Shaping a nanobody against a phBC6A51-type homeodomain protein

An isoleucine near the end of a helix is the hub of this site, with all three binding loops of the starting nanobody gathered around it. It belongs to the target, a homeodomain phBC6A51-type domain-containing protein from Bacteroidota. All structures and binding changes here are computed predictions, not measurements.

Target sequence: MGNSKTLEQRRQFALLLSSGKTQKEAALIIGITEKTAGVWKKTLPSVWYIEQRIEIQRRITDALANKSMTASDIAKLTDAAVKLEKCIKYSNENPLI

Starting nanobody: QVKLEESGGGSVQTGGSLRLTCAASGRTSDINAVGWFRQAPGKEREFVSGINSKTGSTGYADSVKGRFTISRDNAKNTVDLQMNSLKPEDTAIYYCAAFAVTLRGGRFTLNEYWGQGTQVTVSS

Residues are numbered sequentially along each chain, not by an antibody scheme. The hub is the target's I29, which lies with K24, E25 and L28 on a helical stretch met by the binder's framework and loops. The binder's CDR3 also reaches the target's K21 and a neighboring helix bearing E8, R11, Q12, L15 and L16. Each candidate is made from, and compared with, the working design, meaning the best so far.

1. Does T58F/V101E/G106D strengthen how the binder holds onto the target? No, predicted binding gets much weaker. Before the swaps, CDR2's T58 grazes the target's L28, while in CDR3, V101 rests against the target's Q12 and the backbone of G106 hydrogen-bonds to its R11. The candidate has no reliable modelled pose. Added bulk or poorly accommodated charges could be responsible, but no single swap can be blamed.

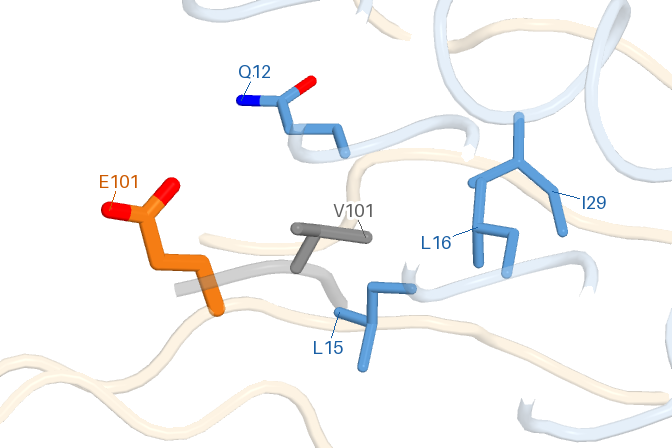
V101E is laid onto the earlier pose, with the old side chain gray, the new one orange and the target's Q12, L15, L16 and I29 blue. Dashes in these pictures mark polar contacts in a single prediction; the text follows the consensus of the predictions, so the two can differ.

2. Does T102P/F108Y strengthen the binding of the binder to the target? Yes, it strengthens predicted binding. In CDR3, Y108 keeps the phenylalanine's fit against the target's E8, R11 and Q12 and adds a hydrogen bond to E8. A ring with a hydroxyl plausibly suits these long, polar side chains. Position 102 makes no lasting contact either way, but proline might stiffen the loop, so the credit cannot be divided. Both swaps enter the working design.

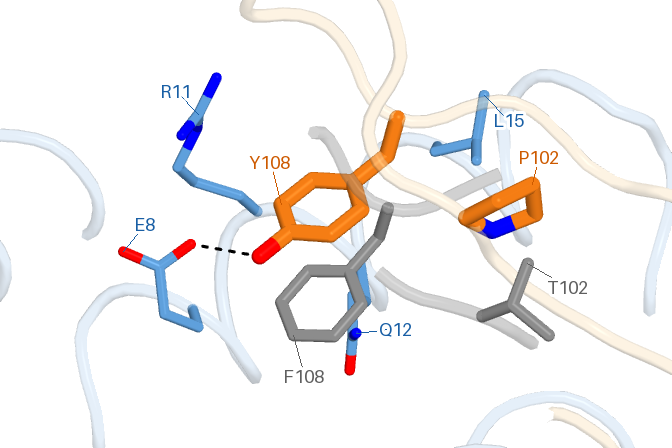
F108Y and T102P are shown with the target's E8, R11, Q12 and L15.

3. What does T55V do to affinity for the target? It raises the predicted affinity. This CDR2 position only brushes the target's loop residue G31, whether as threonine or valine. The swap replaces a hydroxyl with a methyl group at nearly the same size, and the contacts do not explain the gain. V55 is carried forward.

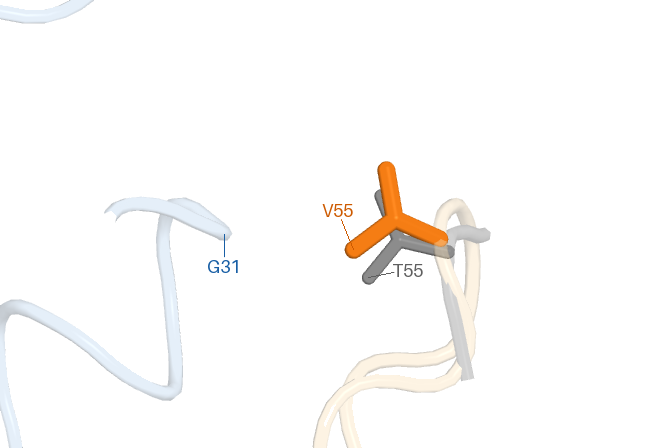
T55V is shown near the target's G31, with the old binder laid onto the new pose.

4. True or false: compared with the working design, F99L/R107Q/E112R changes predicted binding very little. False; it deteriorates sharply. In the working design's CDR3, F99 lies against the target's K21 and I29, R107 forms a salt bridge with its E55 while close to its R58, and E112 pairs with its K21. No dependable pose emerges after the swaps. An arginine facing K21 would turn attraction into repulsion, though the smaller side chain at 99 and the lost charge at 107 may also matter.

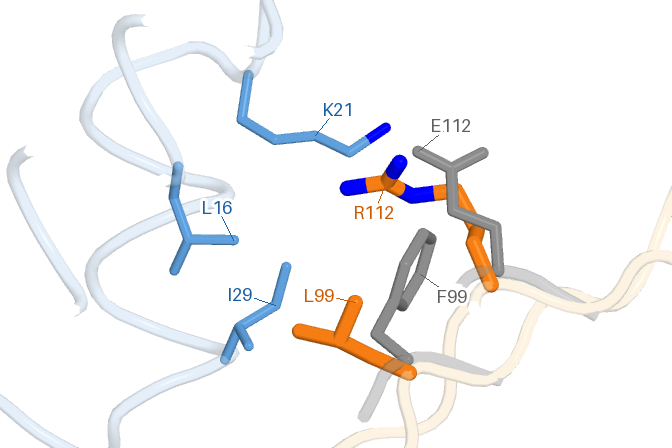
E112R and F99L are laid onto the earlier pose beside the target's L16, K21 and I29.

5. How does binding shift, if at all, with D30G/G59A/T109I? It shifts upward in the prediction. In CDR2, G59 scarcely reaches the target's L28, whereas A59 settles against both K24 and L28, suggesting that its methyl fills a small gap. The binder's A33 also gains contact with L28, and its R107 no longer sits near the target's like-charged R58. CDR1 position 30 stays out of steady contact, and CDR3 position 109 still only skims the target's L15. Alanine is the likeliest contributor, though it is not tested alone. All three swaps are kept.

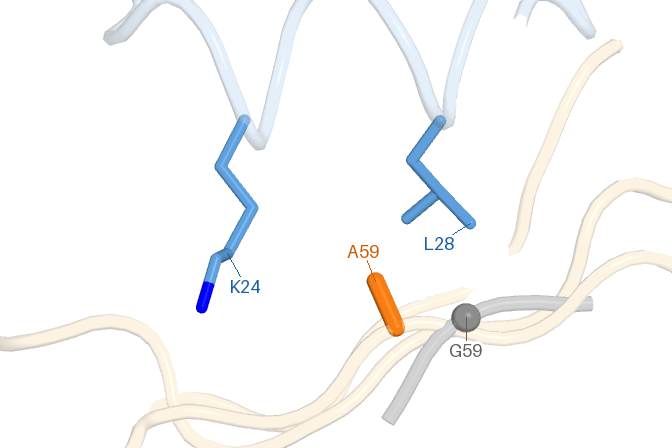
G59A is shown with the target's K24 and L28.

6. Does N52I/A59Q strengthen how the binder holds onto the target? No, the modelled hold is far weaker, and the binder cannot be placed with confidence. In CDR2, N52 had hydrogen-bonded to the backbone of the target's L28 and I29, which an isoleucine side chain cannot do. Glutamine may also be too large for the place A59 occupies against the target's K24 and L28. Either swap could account for the drop.

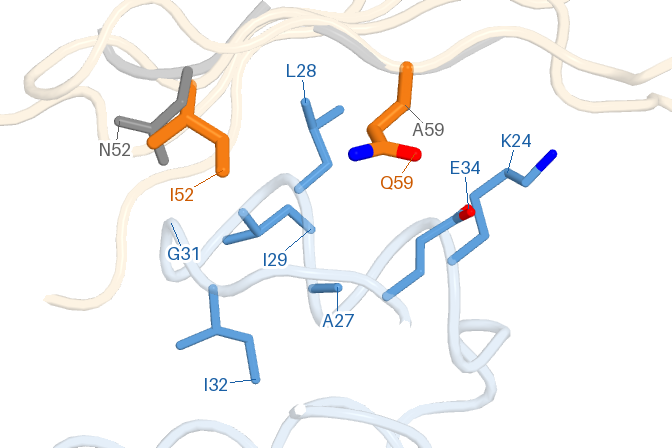
N52I and A59Q are laid onto the earlier pose, with target residues including K24, L28, I29 and G31.

7. Does V34I/K54G/I109T strengthen the binding of the binder to the target? No, predicted binding stays about the same. Positions 34 in CDR1 and 54 in CDR2 have no consistent target contact before or after, and 109 remains at the fringe of the target's L15. Restoring threonine with so little effect suggests that I109 contributes little, unless the swaps offset one another. The working design is unchanged.

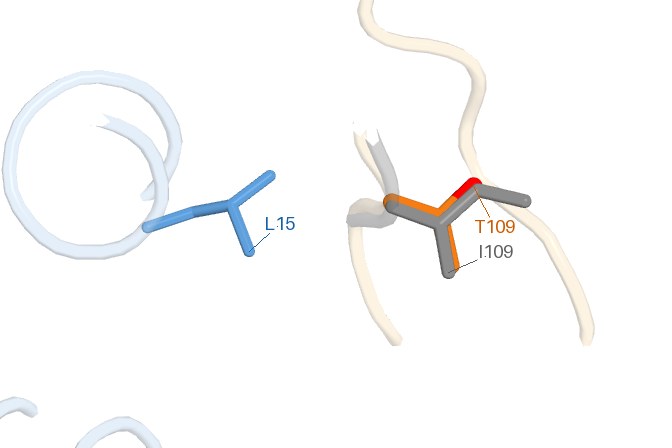
I109T is shown near the target's L15, with the old binder laid onto the new pose.

8. What does F99V do to affinity for the target? It lowers the expected affinity. Valine still touches the target's I29 but no longer reaches K21 as the ring did. The binder's A33 also loses the target's L28, and its L110 loses L16. The large aromatic side chain seems to span this part of the site and help seat its neighbors, so F99 stays.

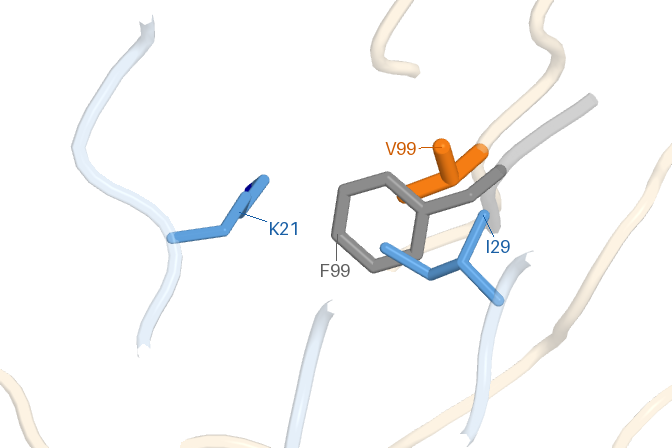
F99V is shown with the target's K21 and I29.

9. True or false: compared with the working design, G106T/L110I changes predicted binding very little. False; it falls steeply. In CDR3, T106 loses glycine's backbone hydrogen bond to the target's R11. I110 still meets the target's L16, now joined by the binder's V101, but Y108 loses its hold on the target's E8 and A59 parts from K24. Threonine may resist a loop shape that glycine allows, although the altered branching at 110 could contribute too.

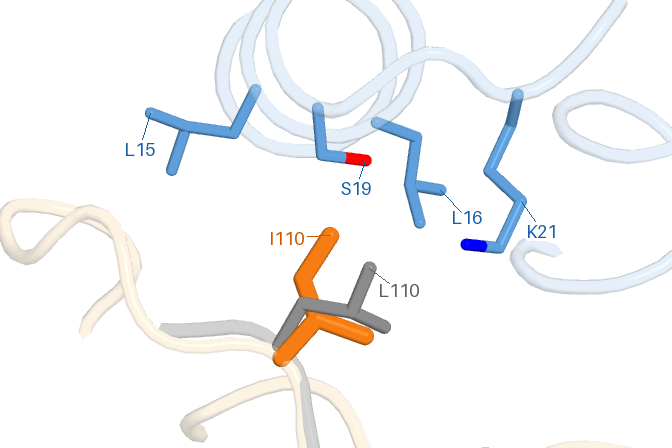
L110I is shown with the target's L15, L16, S19 and K21.

10. How does binding shift, if at all, with G50V/L110V? The prediction shifts far downward, leaving no trustworthy pose. Beforehand, CDR2's G50 lightly touches the target's L28, and L110 sits against its L16. Valine could crowd the first spot and fall short at the second, but this pair cannot separate the two effects.

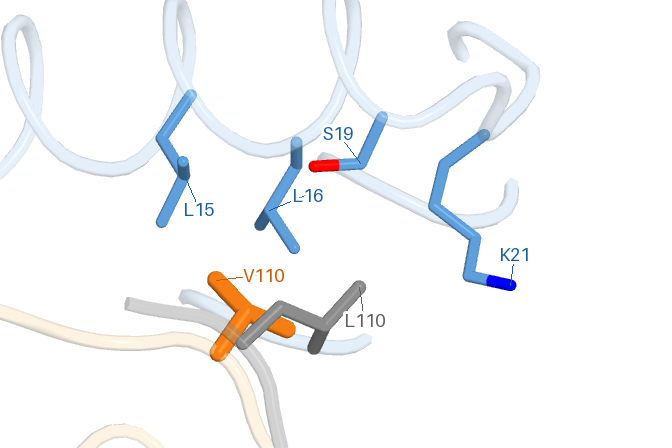
L110V is laid onto the earlier pose beside the target's L15, L16, S19 and K21.

11. Does E112D strengthen how the binder holds onto the target? No, predicted binding gets weaker. Aspartate keeps the salt bridge to the target's K21, yet the binder's A59 loses the target's K24 and L28, and framework residue D62 loses its salt bridge to K24. The shorter side chain may reach K21 only at the expense of the fit elsewhere, so length appears to count along with charge. E112 is retained.

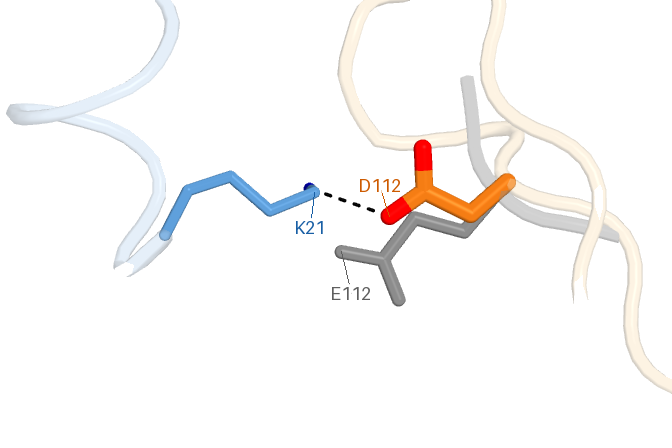
E112D is shown with the target's K21, with the old binder laid onto the new pose.

12. Does F99L/Y108F/E112N strengthen the binding of the binder to the target? No, computed binding is much weaker, and the binder moves on the site. L99 keeps the target's I29 but loses K21, and N112 offers K21 a hydrogen bond in place of a salt bridge. F108 lies against the target's Q12 and L16, giving up E8 and R11. The binder's G106 also loses its bond to R11, and L110 leaves L16. These losses agree with earlier candidates, though their shares are unknown.

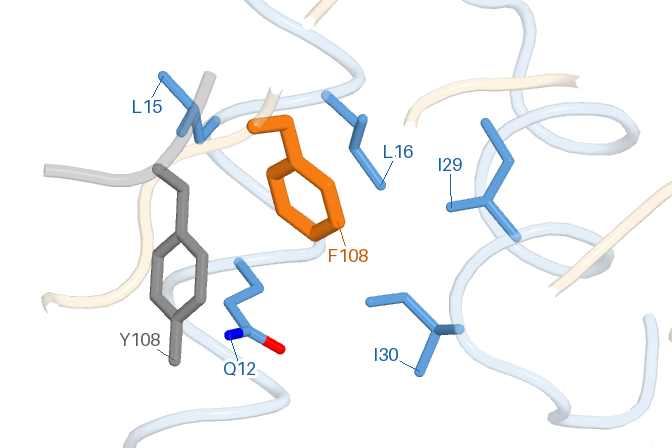
Y108F is shown with the target's Q12, L15, L16, I29 and I30, with the old binder laid onto the new pose.

13. What does A59Y/F99K/Y108Q do to affinity for the target? It greatly lowers the predicted affinity, and no convincing pose remains. A bulky ring replaces the methyl beside the target's K24 and L28, a positive charge replaces the ring beside its K21 and I29, and glutamine replaces the ring lying across its E8, R11 and Q12. Crowding, repulsion and lost packing are all possible causes.

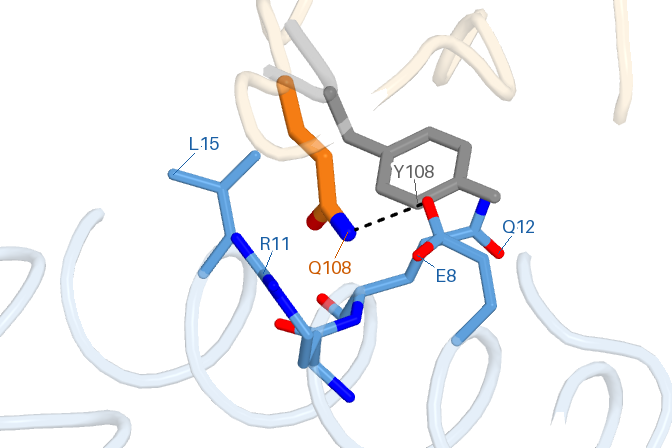
Y108Q is shown with the target's E8, R11, Q12 and L15.

14. True or false: compared with the working design, L110Q changes predicted binding very little. False; it deteriorates badly. Leucine rests against the target's L16, whereas glutamine finds no stable partner. The pose moves, A59 comes away from the target's K24 and L28, and the binder's D62 loses its salt bridge to K24. This single swap suggests that the nonpolar contact at 110 helps position the whole binder.

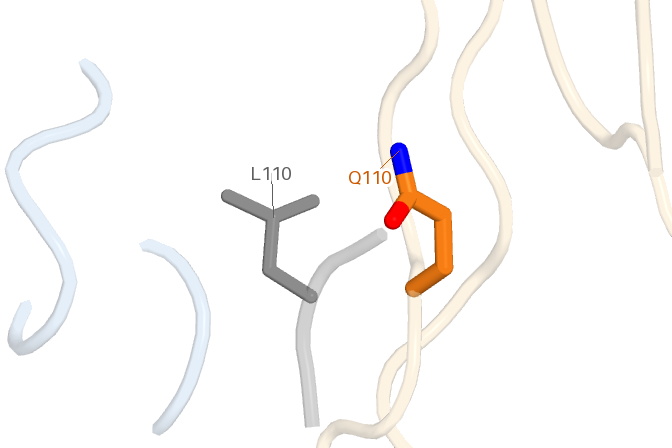
L110Q is shown with the old binder laid onto the new pose and no target residue close enough to draw.

15. How does binding shift, if at all, with G50A? Predicted binding shifts a long way down. Alanine makes fuller contact with the target's L28 than glycine does, and the binder's V101 picks up L16. However, framework residue F47 loses the target's K24 and L28, and A33 loses L28 too. Even a methyl seems to wedge these surfaces apart, which also fits the earlier candidate containing G50V.

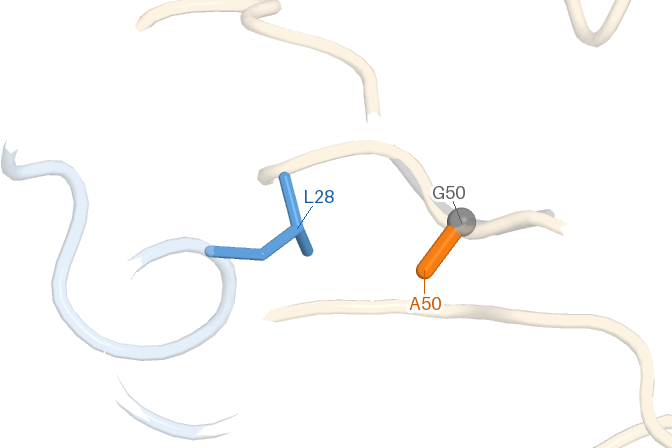
G50A is shown with the target's L28, with the old binder laid onto the new pose.

16. Does N52D strengthen how the binder holds onto the target? No, predicted binding gets far weaker, with no credible pose. Asparagine's amide can donate hydrogen bonds to the backbone carbonyls of the target's L28 and I29. Aspartate has nearly the same shape but cannot donate, and would face those oxygens with a negative charge. A need for a donor would also fit the candidate containing N52I.

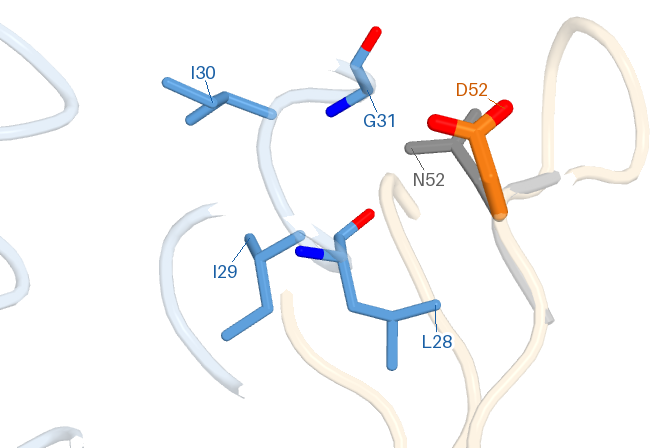
N52D is laid onto the earlier pose beside the target's L28, I29, I30 and G31.

The best design overall is candidate 5, which carries D30G/T55V/G59A/T102P/F108Y/T109I. It is predicted to bind far better than the start, and its modelled interface is moderately confident.

Final sequence: QVKLEESGGGSVQTGGSLRLTCAASGRTSGINAVGWFRQAPGKEREFVSGINSKVGSTAYADSVKGRFTISRDNAKNTVDLQMNSLKPEDTAIYYCAAFAVPLRGGRYILNEYWGQGTQVTVSS

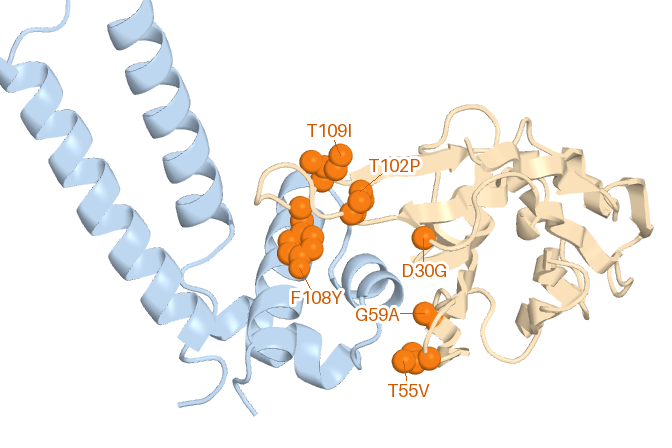
The final complex has the target in pale blue, the binder in pale orange and the side chains that differ from the start as orange spheres.

The predictions favor a close fit around the target's K24, L28 and I29. On the binder, that means glycine at 50, a hydrogen-bond donor such as asparagine at 52 and probably a small alanine at 59, with F47 and D62 supplying framework packing and a salt bridge. Valine is preferred to threonine at 55, for unclear reasons.

In CDR3, they favor phenylalanine at 99 across the target's K21 and I29, a full-length glutamate at 112 for K21, and leucine at 110 against L16. Tyrosine at 108 and glycine at 106 appear to suit the target's E8, R11 and Q12, though neither is tested alone. The changes to avoid, by these predictions, are any side chain at 50, loss of the donor at 52, a smaller residue at 99, a polar one at 110, and a shorter or probably a non-acidic one at 112.